The target is the pyridoxamine 5'-phosphate oxidase N-terminal domain-containing protein from Mycobacterium sp. MS1601.

Target sequence: MIPVDAVELLSGLNCGVLSTAGTGGRVQSSVVWVAHEAGIPVFSTIEGRLKTRNIRSNPNVSLLVHAVDNPYRYLEVRGRVDFSIDDDNALINSLAMRYLGQPVYTADATGAKRLKGVLHPEKVVWKAA

Starting antibody Fv: VH: DVQLQESGPSLVKPSQTLSLTCSVTGDSITSGYWSWIRKFPGNRLEYMGYVSYGFPPYYNPSLKSRISITRDTSKNQYYLDLNSVTTEDTATYYCANSSGSYWGQGTLVTVSA VL: DIVLTQSPATLSVTPGNSVSLSCRASQSVLFDLHWYQQKSHESPRLLIKYALFRLSGIPSRFRGRGRGTRFRLSINSVETEDFGMYFCQQSLARQSTFGGGTKLEIK

Structure prediction before any mutation:
């Protein structure tokens, strides 16, 4: 599905640009921390954010990740997202360890509900540059 | 194909600086990350740090005040300097690419008076 | 640092039998766990990347599994060339760490 070399972009310090479509087809893009589960892209979000509401009404997204040191080396994954509860904040805490060096993510407002977004790939564009 | 080769002295005296060179063929060191790893007697592996083009190097915090990893892109080489060595720095030193798919053969460095 | 604990420290096996090696992380590393083989006087050889992905040229008898904090490397029908040290490595954190290793030896 996603080539192993491209899966490396879902590790380390590269950020992803997640593009969602709202009612009427209006596009919204945002920066997300990324990871993968067995080569399947995942990202973290909070219930109530625009990207979350867009995905719940239209699950089709594009996720673009390029290497921090080479923007011509990039992965775009198009597909559908579903959500699950981030049990014990395991995903967001692992992302905080990777990107910030913090074992626990502490920046959320009280009561924030963390979700794991799972992007099931339908089209993959890999530029190995 | 990609090859990495360590070179440098096999014996260093305590308090001196350990300096090693990694020569890379088959890939450019301006692409990706390039690491130093060492293996102590008793088979314990320690990640020492990496260098990348265009970004600051990363160093293991336990070595931060003593370690420097640098590069020379014209020679396609990168380097390890470890200051103020003691006998506890005796190890086999490896260079490796970021994916871990390619390692040098390793060079044993003994720190002894 | 994220501590990786490998067990057992030594595994004695008769060729033809199967074994399973364990690596446990002190906190979740997601799938950022890799397996290496190192024979005497050789460099580490990457076997399994990202917990599950066997590298090209690695025999199919090697299989990785696990996620989060618990990982295993299985070797079905061990061959004499498989004896040596096995290490796990996590790359979730910028400070990558290795397990203490499992020695696979002939029984």
């Amino acid at each position: 599905m996603i080539p192993v070399d491209a899966v490396e972009l879902l590790s380390g310090l590269n950020c992803g640009v997640l593009s969602t479509a709202g009612t009427g087809g209006r596009v919204q893009s945002s920066v997300v921390w990324v990871a993968h589960e067995a080569g399947i892209p995942v990202f973290s979000t909070i219930e109530g954010r625009l990207k979350t509401r867009n995905i719940r009404s239209n699950p089709n997204v594009s996720l673009l990740v390029h290497a921090v040191d080479n923007p011509y080396r990039y992965l775009e994954v198009r597909g559908r997202v579903d959500f699950s509860i981030d049990d014990d904040n395991a995903l967001i805490n692992s992302l905080a360890m990777r990107y910030l060096g913090q074992p626990v993510y502490t920046a959320d407002a009280t009561g924030a509900k963390r979700l794991k977004g799972v992007l099931h790939p339908e089209k993959v564009v890999w530029k190995a540059a | 194909d990609v090859q990495l080769q360590e070179s440098g002295p096999s014996l260093v005296k305590p308090s001196q600086t350990l300096s090693l060179t990694c020569s890379v063929t088959g890939d450019s060191i301006t692409s990706g990350y390039w690491s130093w790893i060492r293996k102590f007697p008793g088979n314990r592996l320690e990640y020492m740090g990496y260098v990348s083009y265009g970004f600051p190097p990363y160093y293991n915090p336990s070595l931060k005040s003593r370690i420097s990893i640098t590069r020379d892109t014209s020679k396609n080489q990168y380097y390890l300097d470890l200051n103020s060595v003691t006998t506890e720095d005796t190890a086999t030193y490896y260079c490796a690419n970021s994916s871990g798919s390619y390692w040098g053969q390793g060079t044993l460095v003994t720190v002894s008076a | 640092d994220i501590v990786l604990t490998q067990s057992p420290a030594t595994l004695s096996v008769t060729p033809g039998n199967s074994v399973s090696l364990s690596c446990r992380a002190s906190q979740s590393v997601l799938f950022d766990l890799h397996w290496y083989q190192q024979k005497s006087h050789e460099s580490p050889r990457l076997l399994i990347k990202y917990a599950l992905f066997r590298l090209s040229g690695i025999p199919s008898r090697f299989r990785g599994r696990g996620r989060g904090t618990r990982f295993r490397l299985s070797i079905n029908s061990v061959e004499t060339e498989d004896f040596g040290m096995y290490f796990c490595q996590q790359s979730l954190a910028r400070q990558s760490t290795f397990g203490g290793g499992t020695k696979l030896e002939i029984k």

All structures and binding effects here are model predictions, and experiments might show something different.

Under L:Gln95Asn, predicted binding to the target is about the same. (H: and L: mark the binder's heavy and light chains, each numbered sequentially; target residues have no prefix.) The swap shortens an amide side chain in CDR-L3. The starting design has no reliable placement on the target, and L:Asn95 makes no lasting contact. The starting design remains the parent, the best design so far, on which each new round is built.

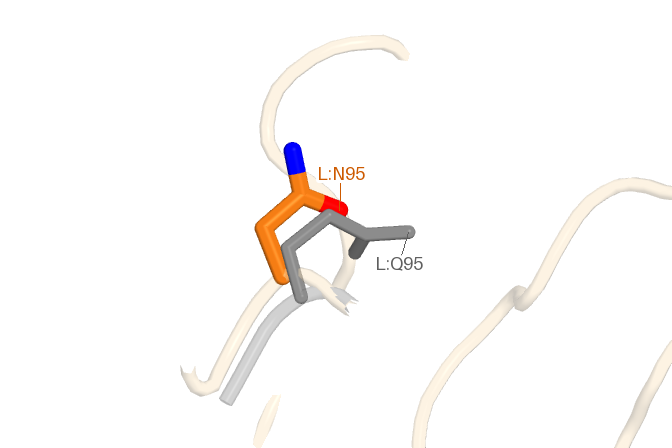
L:Gln95Asn is shown with the old side chain in gray and the new in orange; target residues, blue in close-ups, are too distant to appear. Throughout, dashed lines are the polar contacts of just the one model drawn; some don't hold up in repeat predictions, and the text doesn't count them.

H:Phe55Thr appears detrimental to predicted binding. It trades an aromatic ring in CDR-H2 for a small polar side chain. Losing hydrophobic surface could be the cost, but neither design is placed with confidence, so no particular contact can be blamed. The swap is dropped.

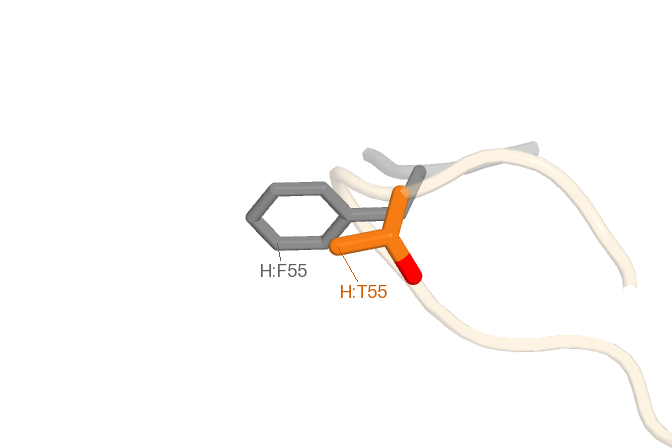
H:Phe55Thr is shown with the parent laid onto the variant's pose and no target residue in range.

It is L:Ser28Leu + L:Ala93Leu + L:Arg94Lys that this round evaluates, and the result is predicted to bind more loosely than the parent. The leucines add nonpolar bulk to CDR-L1 and CDR-L3, while the lysine preserves a positive charge. The binding geometry stays uncertain, so contacts cannot explain the loss, and the parent stands.

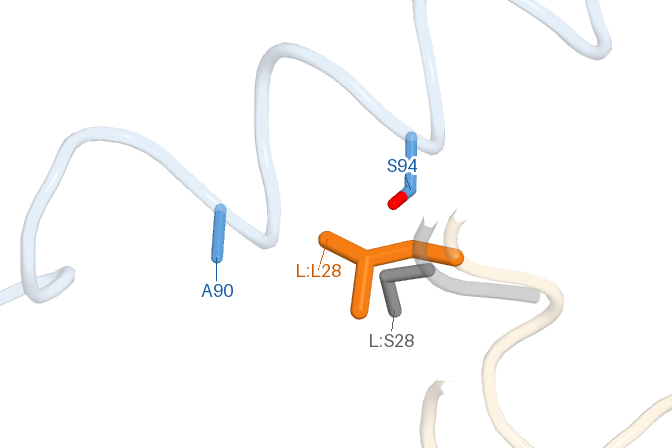
L:Ser28Leu is shown with target Ala90 and Ser94.

L:Asp32Leu + L:Tyr50Asp is worth a look, because it impairs modelled binding. The pair removes a negative charge from CDR-L1 and puts one in place of an aromatic ring in CDR-L2. With no dependable pose before or after, and both swaps made together, the cause is unresolved. Neither is kept.

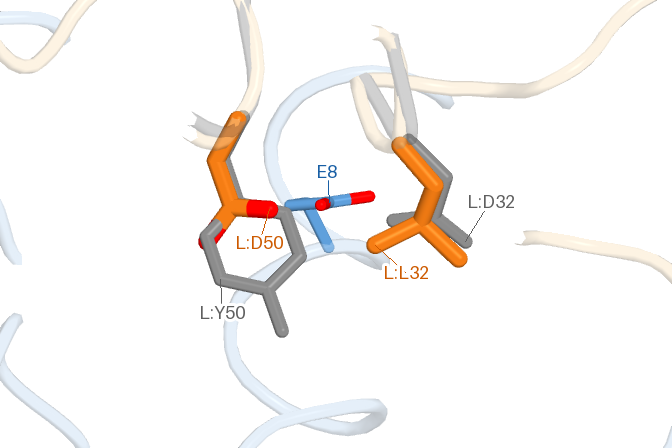
L:Tyr50Asp and L:Asp32Leu are shown with target Glu8, the parent laid onto the variant's pose.

From what the model says, L:Ser28Arg + L:Phe31Ile + L:Tyr50Arg likely diminishes binding. The light chain gains two positive charges and loses two aromatic rings. The model still cannot settle where the Fv sits, which leaves no contacts to interpret. The starting design continues as the parent.

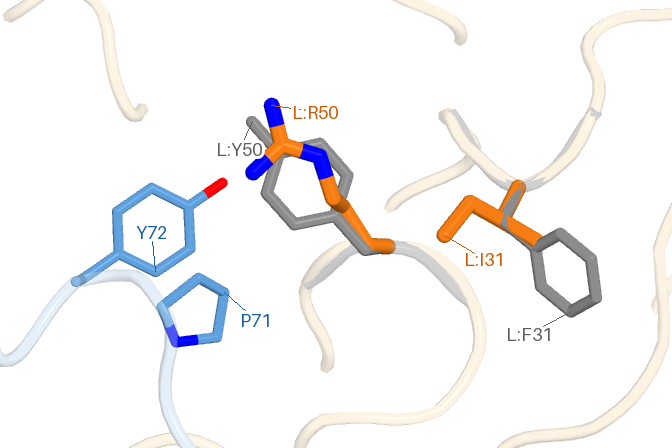
L:Tyr50Arg and L:Phe31Ile are shown with target Pro71 and Tyr72, the parent laid onto the variant's pose.

For L:Gln27Trp, predicted binding is far higher. Where the glutamine had no defined partner, the tryptophan in CDR-L1 rests against Pro103 in a target loop, and the Fv now has a credible pose. A flat indole is a good match for a proline ring, so this contact plausibly helps fix the binder's orientation. The swap is made alone and earns the credit, and the variant becomes the parent.

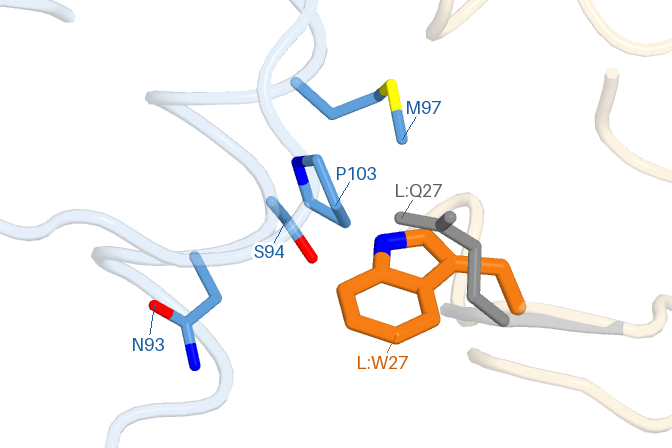
L:Gln27Trp is shown with target Asn93, Ser94, Met97 and Pro103.

Under L:Trp27His, computed binding is essentially unaffected. The histidine still lies against Pro103, adds a hydrogen bond to its backbone and also touches Met97 in a target helix. Elsewhere, L:Ile2 picks up Met97 and L:Ser28 forms a hydrogen bond with Ser94. These additions may offset the smaller ring surface, and the position seems to accept either aromatic side chain. With no clear gain, the parent keeps L:Trp27.

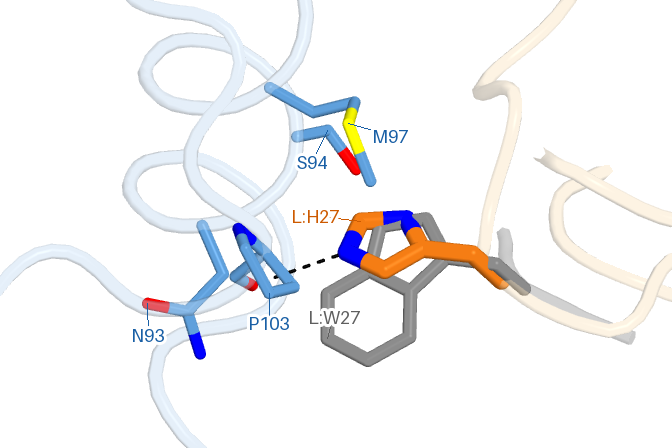
L:Trp27His is shown with target Asn93, Ser94, Met97 and Pro103.

L:Asp32Arg + L:Arg94Asn appears severely detrimental to binding in the model. In the parent, L:Asp32 forms a salt bridge with Arg98 on a target helix, and L:Arg94 leans on Leu13. The variant has no trustworthy pose. Turning the partner of Arg98 into another arginine would replace attraction with repulsion, which is the likeliest explanation, although the shorter side chain at L:94 may contribute. Both swaps are discarded.

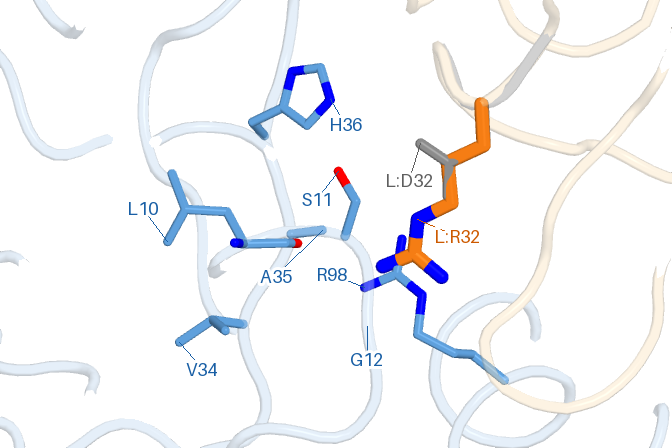
L:Asp32Arg is shown with target residues including Ser11, His36 and Arg98, the variant laid onto the parent's pose.

This round evaluates H:Phe55Arg + L:Ser28Asp + L:Leu92Phe, and the result is expected to be a far looser binder than the parent. Beforehand, H:Phe55 covers Val68 and Asp69, L:Ser28 only grazes Ser94, and L:Leu92 fits against Met97 and Arg98. Afterwards, the Fv cannot be placed reliably. A rigid phenyl ring may fit poorly where leucine meets the helix, but this round cannot separate the three swaps. The parent is unchanged.

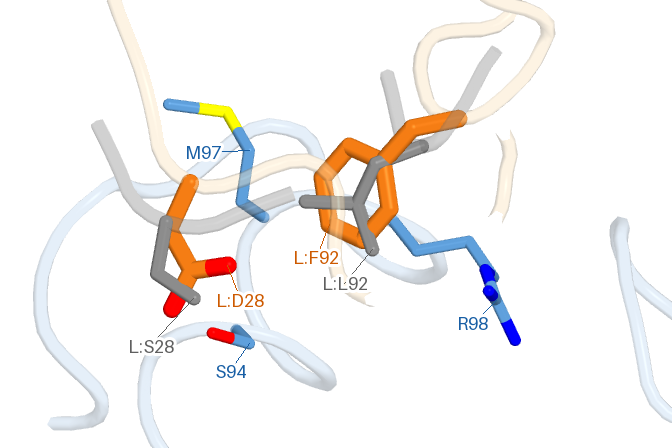
L:Leu92Phe and L:Ser28Asp are shown with target Ser94, Met97 and Arg98.

L:Phe53Pro + L:Leu92Ile + L:Arg94Tyr deserves a look, because it greatly impairs predicted binding. All three positions touch the target in the parent: L:Phe53 spans Val4, Ala38 and Gly39, L:Leu92 meets Met97 and Arg98, and L:Arg94 meets Leu13. The variant loses its defined pose. Proline removes a broad nonpolar face and constrains the CDR-L2 backbone, which could be costly, though either CDR-L3 swap could be too. None is carried forward.

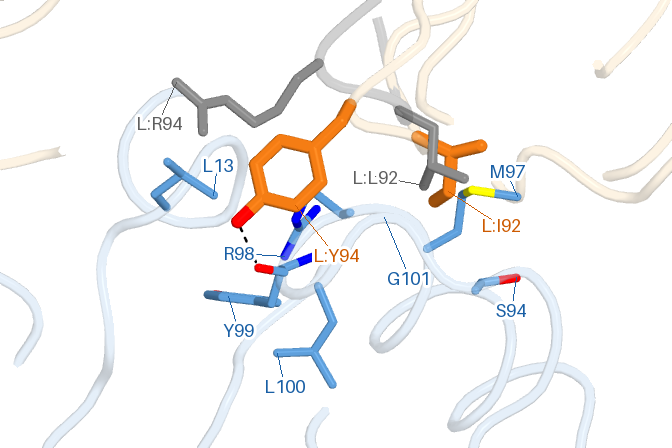
L:Leu92Ile and L:Arg94Tyr are shown with target residues including Leu13, Ser94, Met97 and Arg98.

According to the model, L:Leu52Phe + L:Leu92Ile likely diminishes binding by a wide margin. The parent sets L:Leu52 against Ala38 and L:Leu92 against Met97 and Arg98, whereas the variant's position is uncertain. Phenylalanine may crowd Ala38, and isoleucine branches closer to the backbone than leucine does. Three rounds that replace L:Leu92 have now fared very poorly, suggesting that its shape matters, but each includes other swaps. The parent retains both leucines.

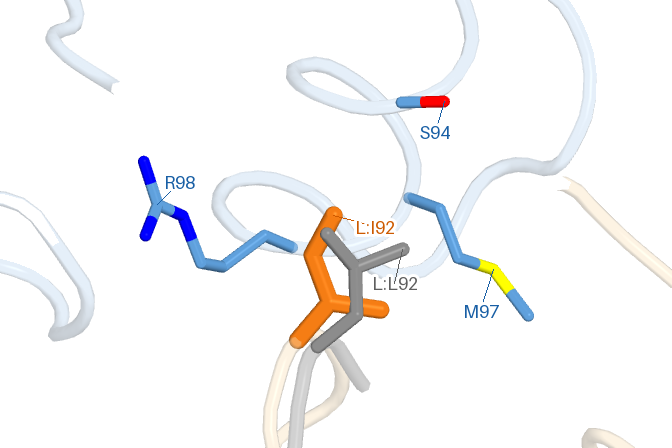
L:Leu92Ile is shown with target Ser94, Met97 and Arg98.

For L:Phe31Arg, predicted binding is far lower. The parent's ring lies across His36 and Glu37 on a target strand and Ala38 just beyond it; with arginine, no convincing pose remains. Arginine might seem a natural partner for Glu37, yet this single swap suggests that a long, charged side chain suits the patch poorly. A nearby opposite charge does not guarantee a salt bridge. The swap is rejected.

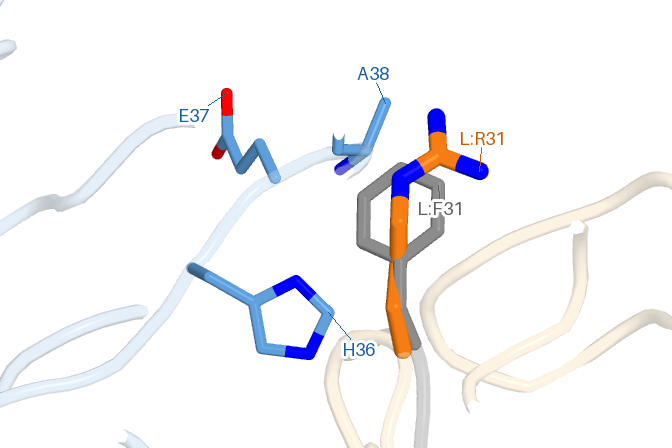
L:Phe31Arg is shown with target His36, Glu37 and Ala38.

Under H:Thr30Ser + H:Phe55Arg + L:Gln95Asn, modelled binding is about the same. Neither H:30 nor L:95 engages the target consistently, before or after. H:Arg55 keeps the phenylalanine's contact with Val68 but not the one with Asp69, despite its complementary charge. Since H:Phe55Arg is tolerated here, the earlier large loss involving it more probably came from L:Ser28Asp, L:Leu92Phe or both. The parent stays in place.

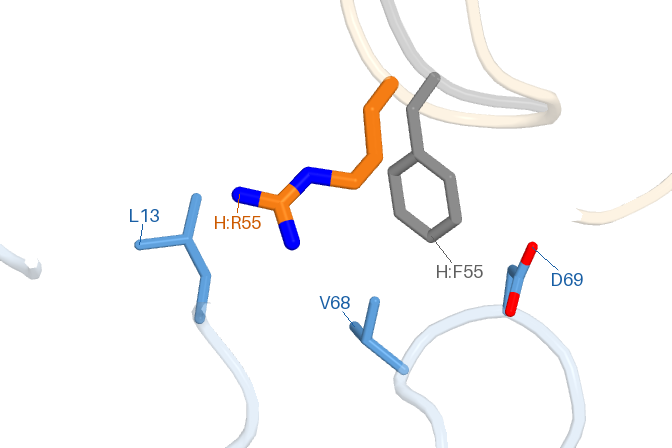
H:Phe55Arg is shown with target Leu13, Val68 and Asp69.

H:Ser52Phe + L:Phe31Thr appears beneficial to predicted binding. H:Ser52 has no stable contact, whereas the phenylalanine reaches Val68 and Asp69, giving CDR-H2 a second ring on that target loop. L:Thr31 gives up packing against His36, keeps Glu37 and Ala38, and adds a hydrogen bond to the Ala38 backbone. Nearby, L:Leu30 now meets Leu91 and L:Asp32 gains a hydrogen bond to His36.

A compact, neutral threonine may let CDR-L1 settle against a surface that accepts phenylalanine but not arginine. Either swap could account for the gain, and both enter the new parent.

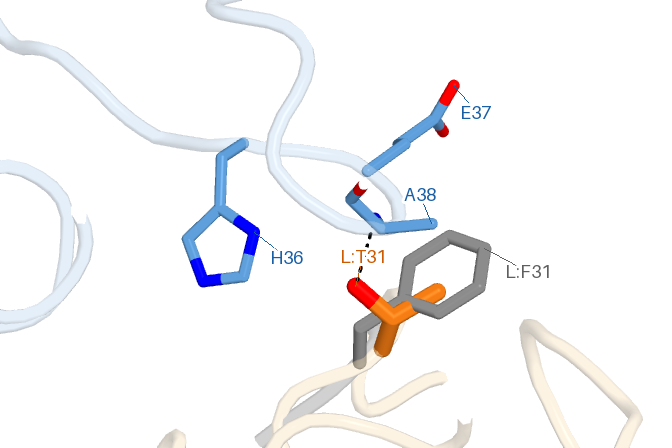
L:Phe31Thr is shown with target His36, Glu37 and Ala38.

It is H:Gly54Ser that is evaluated next, and the variant is predicted to bind about as tightly as the parent. Neither residue holds a contact with the target from this CDR-H2 position. The neighbouring H:Tyr53 comes to rest against Asp69, but with no evident benefit, so the glycine stays.

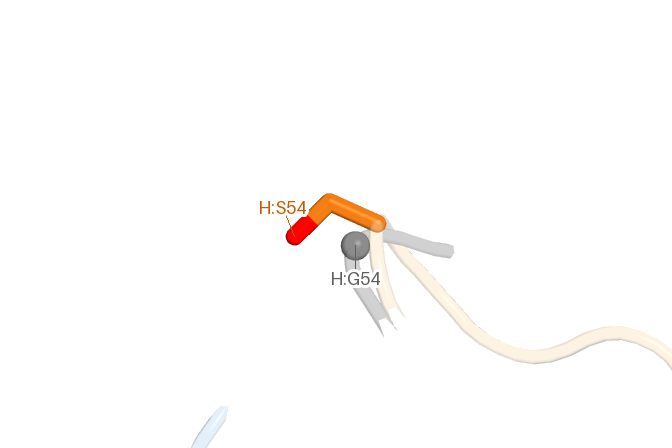
H:Gly54Ser is shown with no target residue near enough to draw.

L:Gln95Asn is worth a second look, because it doesn't appreciably move predicted binding in the current parent either. Neither amide has a regular partner on the target. The salt bridge between L:Lys49 and Glu8 disappears without a clear penalty, which suggests that it contributes little. The parent keeps L:Gln95.

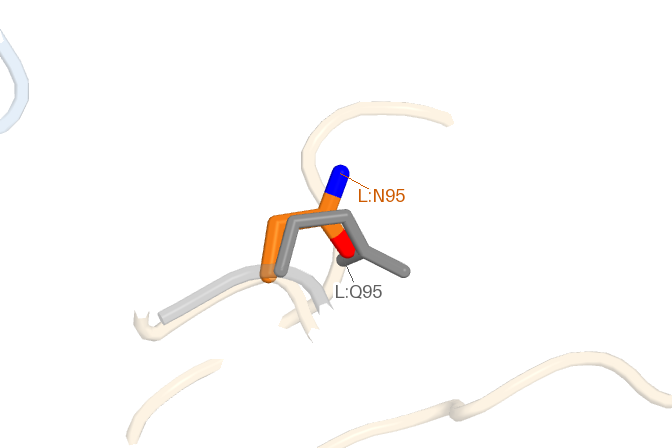
L:Gln95Asn is shown with no target residue in range.

From what the model says, H:Tyr53His + H:Pro57Asn + L:Asp32Glu likely enhances binding. L:Glu32 preserves the aspartate's salt bridge to Arg98 and hydrogen bond to His36. It also forms a hydrogen bond with Ser11 and packs against both Ser11 and Arg98. The two heavy-chain positions make no sustained contact before or after. Around Glu8, H:Ser98 gains a hydrogen bond, while the L:Lys49 salt bridge and the packing from L:Tyr50 are lost.

Glutamate's extra methylene plausibly lets the same charge reach more partners. That swap is not tested alone, however, and the heavy-chain swaps might act through loop shape. All three are kept.

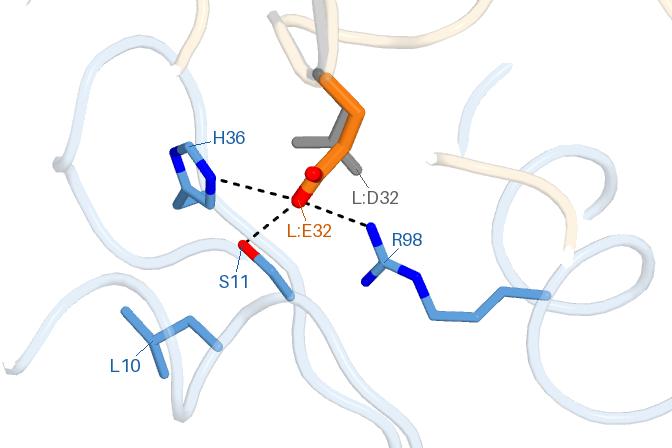
L:Asp32Glu is shown with target Leu10, Ser11, His36 and Arg98.

This variant is the best design overall, with a confidently modelled interface and far better predicted binding than the start. It carries H:Ser52Phe + H:Tyr53His + H:Pro57Asn + L:Gln27Trp + L:Phe31Thr + L:Asp32Glu.

Final sequence: VH: DVQLQESGPSLVKPSQTLSLTCSVTGDSITSGYWSWIRKFPGNRLEYMGYVFHGFPNYYNPSLKSRISITRDTSKNQYYLDLNSVTTEDTATYYCANSSGSYWGQGTLVTVSA VL: DIVLTQSPATLSVTPGNSVSLSCRASWSVLTELHWYQQKSHESPRLLIKYALFRLSGIPSRFRGRGRGTRFRLSINSVETEDFGMYFCQQSLARQSTFGGGTKLEIK

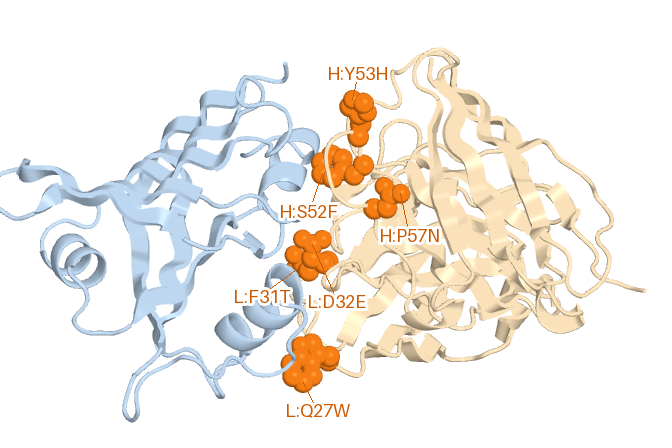
The final complex is shown with the target in pale blue, the binder in pale orange and side chains that differ from the start as orange spheres.

The predictions favor an interface carried mainly by the light chain, especially CDR-L1. The clearest preference is for an aromatic ring at L:27 against Pro103, where tryptophan and histidine do about equally well. At L:32 they favor an acid facing Arg98, with glutamate also reaching Ser11 and His36. At L:31 they favor a neutral side chain; in the final model, threonine hydrogen-bonds to both His36 and the Ala38 backbone.

Largely nonpolar contacts surround these positions. L:Leu30, L:Leu92 and L:Ala93 line the helix bearing Leu91, Ser94 and Met97, with L:Leu92 now against Ser94. L:Tyr50 covers Val4, Val7, Ser11 and His36 and hydrogen-bonds to Ser11, while L:Leu52 and L:Phe53 gather around Ala38. The heavy chain sets H:Phe52 and H:Phe55 against Val68 and Asp69, and adds hydrogen bonds from the H:Gly32 backbone to Asp69 and from H:Ser98 to Glu8. Framework residue L:Arg67 lies near the like-charged Lys116, a possible liability that no round tests.

The predictions argue most directly against arginine at L:31. They also caution against a positive charge at L:32 and against replacing L:Leu52, L:Phe53 or L:Leu92, though that evidence comes from combined swaps. Small changes at L:95 and H:54 offer little. What they favor is a ring on Pro103, a carboxylate at Arg98 and a neutral residue beside Ala38, with the surrounding nonpolar contacts left intact.